Designing an antibody against a Bradyrhizobium DUF6894 domain

The target was a DUF6894 domain-containing protein from Bradyrhizobium. Its binding site combined beta strands, acidic loops and one face of a helix. The binder was an antibody Fv, with VH and VL each numbered sequentially rather than by an antibody scheme. All structures and binding effects here were model predictions, and experiments might show otherwise.

Target sequence: MPRYFFDLLEGDILAVDEEGLELSSLRAVQAGAAKSLADMARDAVHSFPPATGQHNMAIEVRDVCGPLMQVKFSFEVERLRA

Starting antibody: VH: QVQLQESGPGLVKPSETLSLTCTVSGGSSSSRSRIWGWIRQPPGKGLEWIGSIYSSGRTDYNPSLKSRVTISVDTSKNQFSLKMNSMTAADTAVYYCARVELIRTSYTGNRYSEFFDYWGQGTLVTVSS VL: QSALTQPPSVSGAPGQRVAISCTGSSANIGAGNYVHWYQQLPRTAPKLLIYGNKRRHSGVPDRFSGSQSGTSASLVITGLQPEDEADYFCQSYDDSLKAVVFGTGTKVTVL

Backbone model:
């Protein structure tokens, strides 16, 4: 089975996955990346600064040939009153 | 290849504020310069993490030092800085700046570990009493 | 008290194997926090050897290896060479102190 690596990208954060996971289909790869990102986004919501702005997170999936896909999450708070 | 260089005064009087700057150069590699750290080492002793800063300005400080430490970044100058108030003789140490890298524990986990893959040469700061 | 304890010194003859322990607790290594290792030659900055418990940094010879079990970690140097004489520090994160923590340091002497 091919091995895939799931790196986290968040602003200036790059957290490298050195272990990886063997998966048998690209659908499983995409689902794994999406789940990983959803879990991290859920946890990160409690740590967002009180100021408004945009928060971007992504999982970049790599295989032995290099980057394969990115699964992205964007969260934005716009205050309509000062 | 990333290079880091500390600069600032080597002598500080007790109760005064230490101010150090780290200049980052090189680094055209695939690494996306992100997190920078300060670590100190009293002469003949071990290493103590002071704090880390992201290019965004987010900071993490050692709670034992947090009340008197400020770390800042100037991305336009490829520099980051350390200020430490109320210096005492116990603060005499070699001060290092370093690049912080992160490693994931698993693709499904939300846990990361900081490590320091490149260090400056260090600068000795003596607090004269 | 240091969160990570190392023996003050270890020694070995050229070609021999030495091991350096890094003893932590349930608040750091035992919490699943990774261990990283640094070499510090005399009058120089620390240099990364091992990250993520067992991963060698670029350019580090394969005679350096790391492992972790329970609340402790170990750095092993096989085929000890004179240039390996240095101080070695482990590093992790302590959940109780909410801080990056370094070990007490170990001087390796090559006989």

Each design was made from, and compared with, the best one so far, called the parent sequence.

The first design, VH T108L+G109H, was a poorer predicted binder. These CDR-H3 positions had only grazed D39 and M40 on the target helix. Two bulkier residues may have crowded it, but the model could not place the mutant reliably.

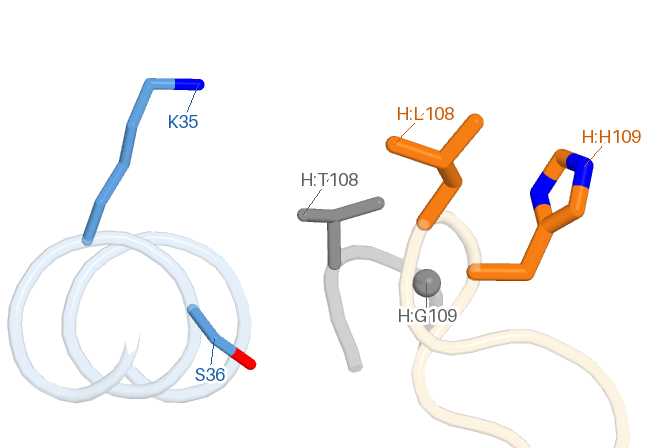
VH T108L+G109H near target K35 and S36, with old side chains gray, new ones orange and target residues blue. These views use one predicted model apiece and draw its polar contacts as dashes; the text goes by what most predictions agree on, which may be fewer bonds.

VH R104L was predicted to weaken binding. This CDR-H3 arginine had hydrogen-bonded to target S36 and the F6 backbone, packed against target A15, V16 and D17, and paired its backbone with V16. No dependable pose emerged, but leucine cannot form side-chain hydrogen bonds, which probably explained the loss.

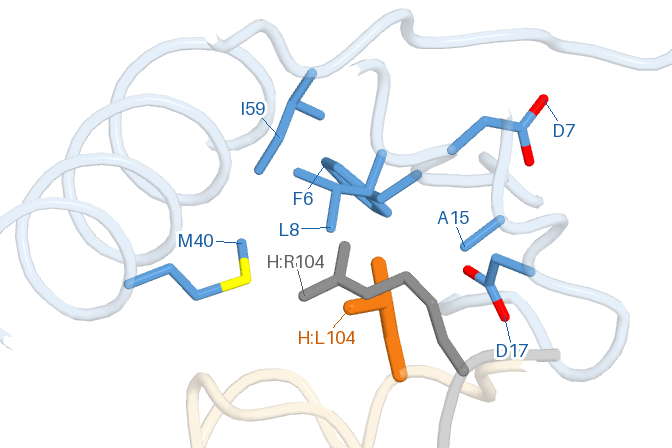
VH R104L among target F6, L8, A15 and D17.

VH S31R gave a better predicted binder. The CDR-H1 serine had made no consistent contact, whereas arginine formed a salt bridge with target E60. A long, positive side chain plausibly suited this acidic surface. The design became the parent sequence.

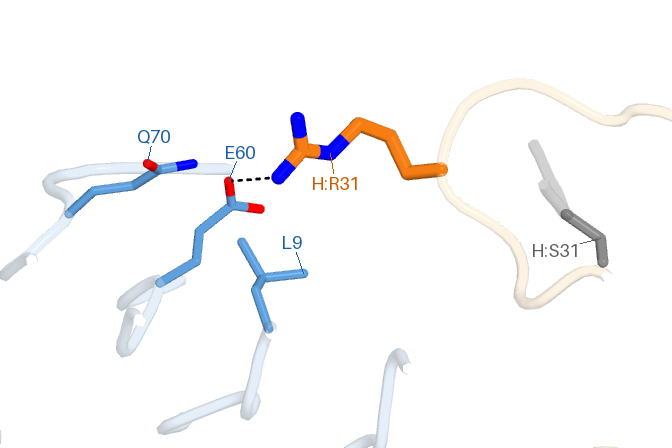
VH S31R near target L9, E60 and Q70, with the old binder laid onto the new pose.

With VH L102M + VL Y51F, the antibody was less likely to bind, by the model. VH L102 had rested against target L14 and A15 and paired its backbone with V16, while the framework residue VL Y51 had hydrogen-bonded to target E18. Phenylalanine lacks the hydroxyl for that bond, but the pose was uncertain and neither mutation was tested alone.

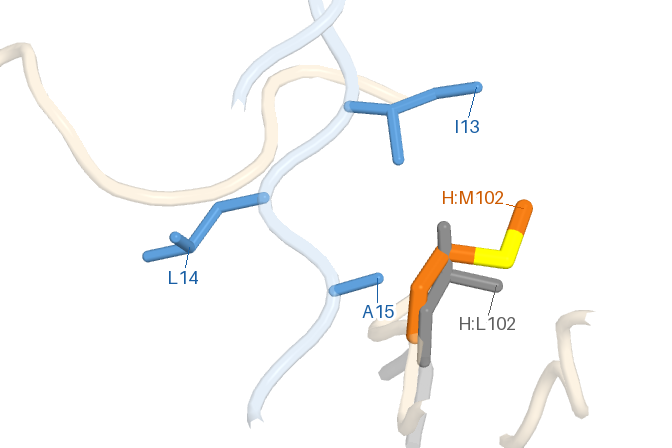
VH L102M beside target I13, L14 and A15.

VH S33V made a poorer predicted binder. The CDR-H1 serine had hydrogen-bonded to the backbone of target L14. The new pose was unreliable, but valine's lack of a hydroxyl offered a likely reason: exposed backbone needs a polar partner.

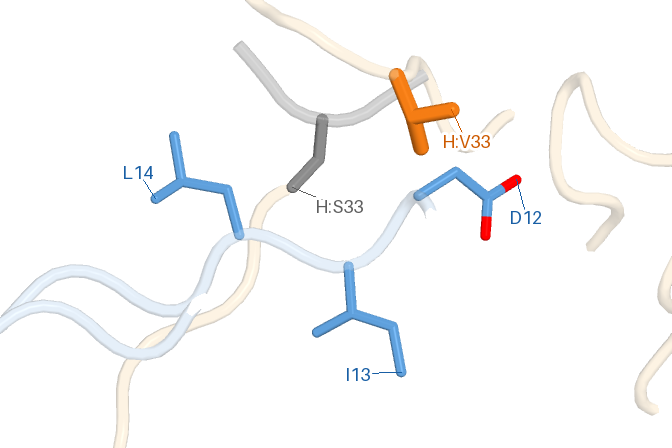
VH S33V near target D12, I13 and L14, with the variant laid onto the earlier pose.

VH S56N+R104L was predicted to weaken binding greatly. In CDR-H2, S56 had held target D12 through both its backbone and its hydroxyl. Asparagine might have fitted there less well, compounding the loss of the arginine, though the mutant's contacts could not be established.

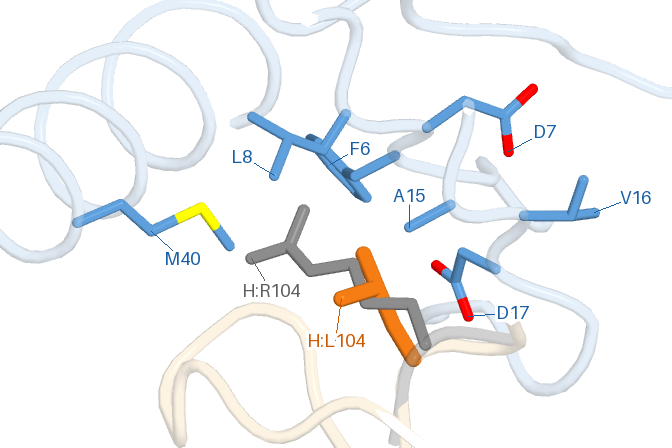
VH R104L near target F6, A15, V16 and D17.

VH S55L+R104L was a much poorer predicted binder. Like its neighbor, VH S55 had made backbone and side-chain hydrogen bonds to target D12. The model settled on no clear pose, but the pair of leucines probably deprived two separate target patches of polar partners.

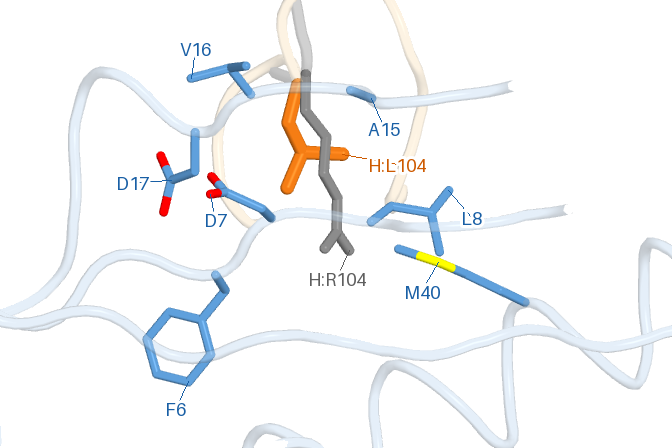
VH R104L with target F6, L8, V16 and M40.

The model rated VH R32L+R34H less likely to bind. In CDR-H1, R32 had only brushed target L14 and V16, and R34 target D12. These faint contacts did not explain the result, and the new pose was doubtful. Losing positive charge near an acidic target may have mattered.

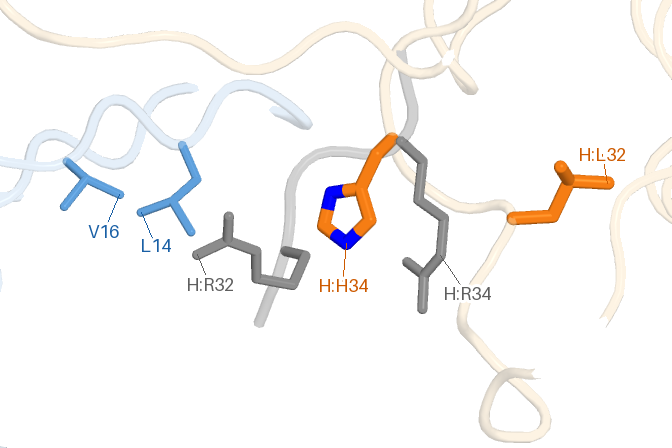
VH R32L+R34H near target L14 and V16, with the variant laid onto the earlier pose.

VH S33V+Y107D was predicted to weaken binding. Besides removing the serine hydroxyl again, it replaced a CDR-H3 tyrosine that had packed against target F6 and L21 and bonded through its backbone to S36. Aspartate seemed ill suited to those hydrophobic residues, but the pose was unresolved and S33V had already been unfavorable alone.

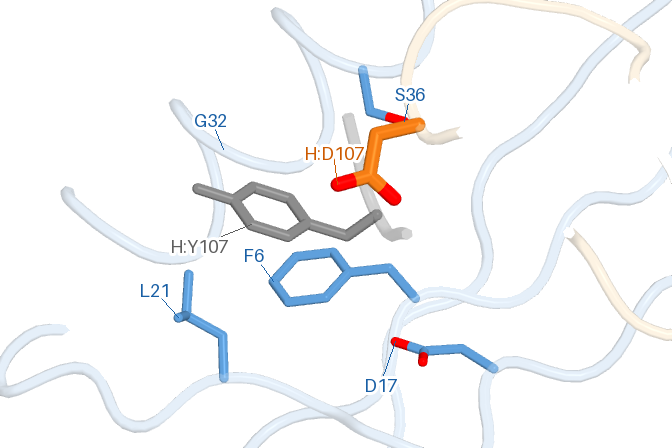
VH Y107D near target F6, D17, L21 and S36, with the variant laid onto the earlier pose.

VH I103F+R104L was far less likely to bind, by the model. VH I103 had packed against target E18, and no trustworthy pose showed where the larger ring would go. It may have added strain, although every design containing R104L had fared poorly.

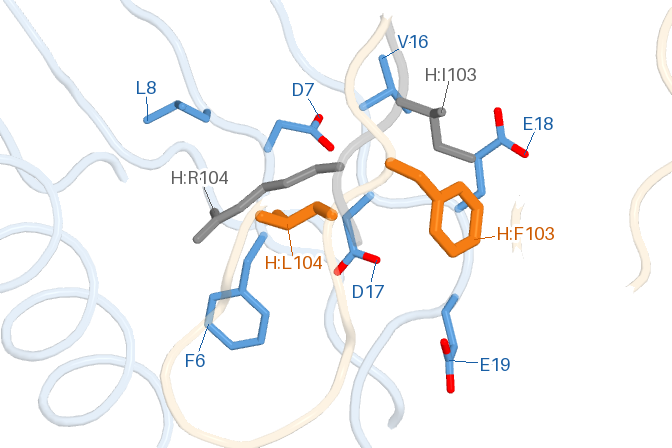
VH I103F+R104L near target F6, V16, D17 and E18.

VH I103L+N110H was predicted to strengthen binding. Leucine kept the contact with target E18 and also reached V16. Histidine retained the asparagine's packing on target M40 and added a hydrogen bond to E10. Elsewhere, VH R31 gained a salt bridge with target D7, and VH R104 packed on target L8. Either mutation could have supplied the benefit, and both passed into the new parent sequence.

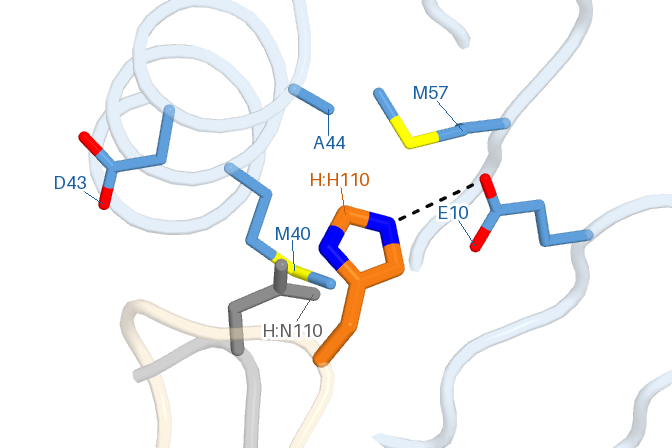
VH N110H among target E10, M40, D43 and M57.

VH G109S + VL R55H produced a much better predicted binder. The glycine had scarcely met target M40, whereas serine packed against D43 on the helix. In CDR-L2, histidine still packed on target E18 but gave up the arginine's salt bridge and its hydrogen bond to the E18 backbone, while VL Y51 regained its hydrogen bond and packing there. VH R31 lost its contacts with target D7 and L14, and VH R104 its packing on target D17. A closer fit may have outweighed the lost charge pairs, though the contacts did not fully explain so large a gain. Both mutations joined the parent sequence.

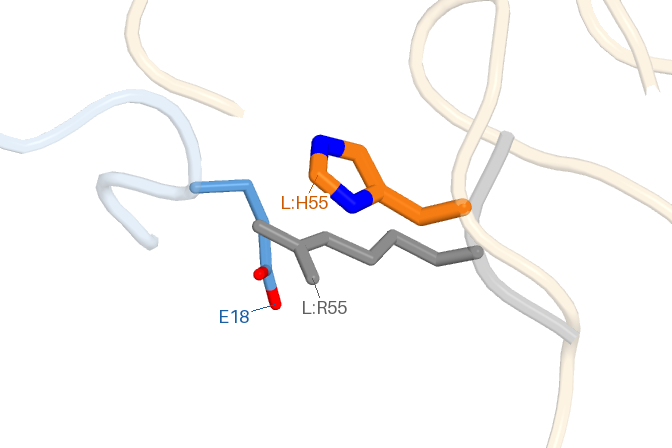
VL R55H beside target E18.

VH L103I+Y112R was predicted to weaken binding sharply. The return to isoleucine lost the contact with target V16. The CDR-H3 tyrosine had covered target L8, I13 and A15; arginine kept only A15 and formed a salt bridge with E10. VH Y54, S55 and S56 also lost contacts with target D12. The new charge pair apparently could not repay these losses.

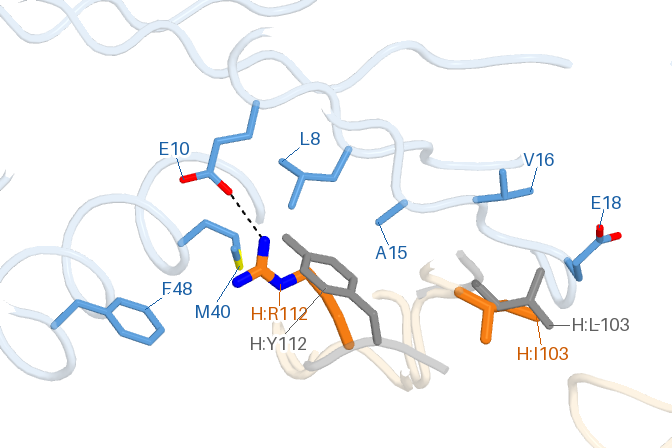
VH L103I+Y112R near target L8, E10, A15, V16 and E18.

VH L102W+Y112K was a far poorer predicted binder. Tryptophan preserved the leucine's packing on target I13 and A15 and its backbone pairing with V16. Lysine formed a salt bridge with target E10 and still touched I13 and A15, but not L8, and VH S56 lost its backbone bond to target D12. The missing tyrosine ring was a plausible cause, although tryptophan's bulk could have contributed.

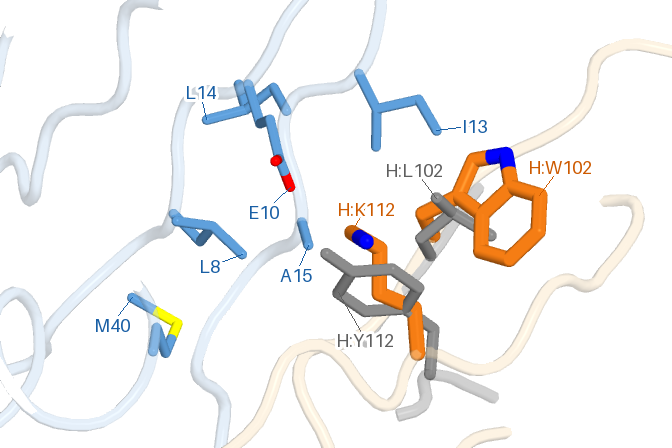
VH L102W+Y112K near target L8, E10, I13 and A15.

By the model, VH T108Y+Y112V was less likely to bind. The new tyrosine packed on target D39, as threonine had. Valine lost target L8 and I13 and only skimmed A15, and VH L102 lost I13 too. All three replacements of VH Y112 had thus given up target L8, suggesting that this patch needed a large ring, though none was tested alone.

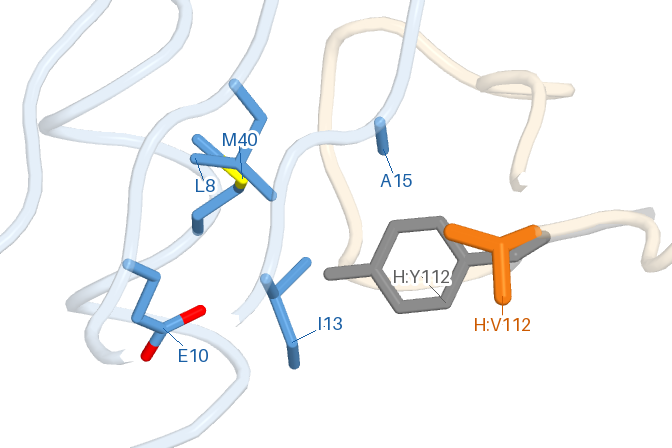
VH Y112V near target L8, I13 and A15.

The best design carried VH S31R+I103L+G109S+N110H and VL R55H. It had a confidently modelled interface and was a far better predicted binder than the starting antibody.

Final antibody: VH: QVQLQESGPGLVKPSETLSLTCTVSGGSSSRRSRIWGWIRQPPGKGLEWIGSIYSSGRTDYNPSLKSRVTISVDTSKNQFSLKMNSMTAADTAVYYCARVELLRTSYTSHRYSEFFDYWGQGTLVTVSS VL: QSALTQPPSVSGAPGQRVAISCTGSSANIGAGNYVHWYQQLPRTAPKLLIYGNKHRHSGVPDRFSGSQSGTSASLVITGLQPEDEADYFCQSYDDSLKAVVFGTGTKVTVL

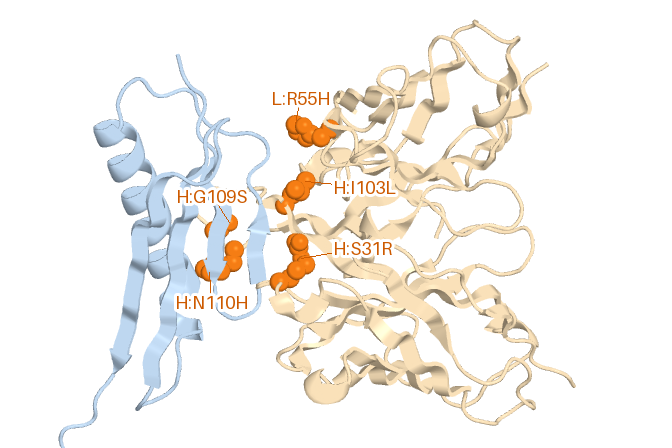
The final complex, with the target pale blue, the antibody pale orange and side chains that differ from the start as orange spheres.

The predictions favored an interface centered on CDR-H3. VH L102 and R104 paired their backbones with target V16, and the arginine's side chain bonded to target F6 and S36. Tyrosines suited VH 112, over target L8, I13 and A15, and VH 107, which finally lay against target D17 and L21. Small hydroxyl side chains suited VH 33, at the target L14 backbone, and VH 55 and 56, around target D12.

Leucine at VH 103 with histidine at VH 110 was favored, as was serine at VH 109 with histidine at VL 55, while VL Y51 held target E18. Arginine helped at VH 31, although its salt bridges did not persist. The predictions argued against replacing hydrogen-bonding side chains with hydrophobic ones, adding bulk at VH 108 and 109 together, and trading aromatic packing for a salt bridge.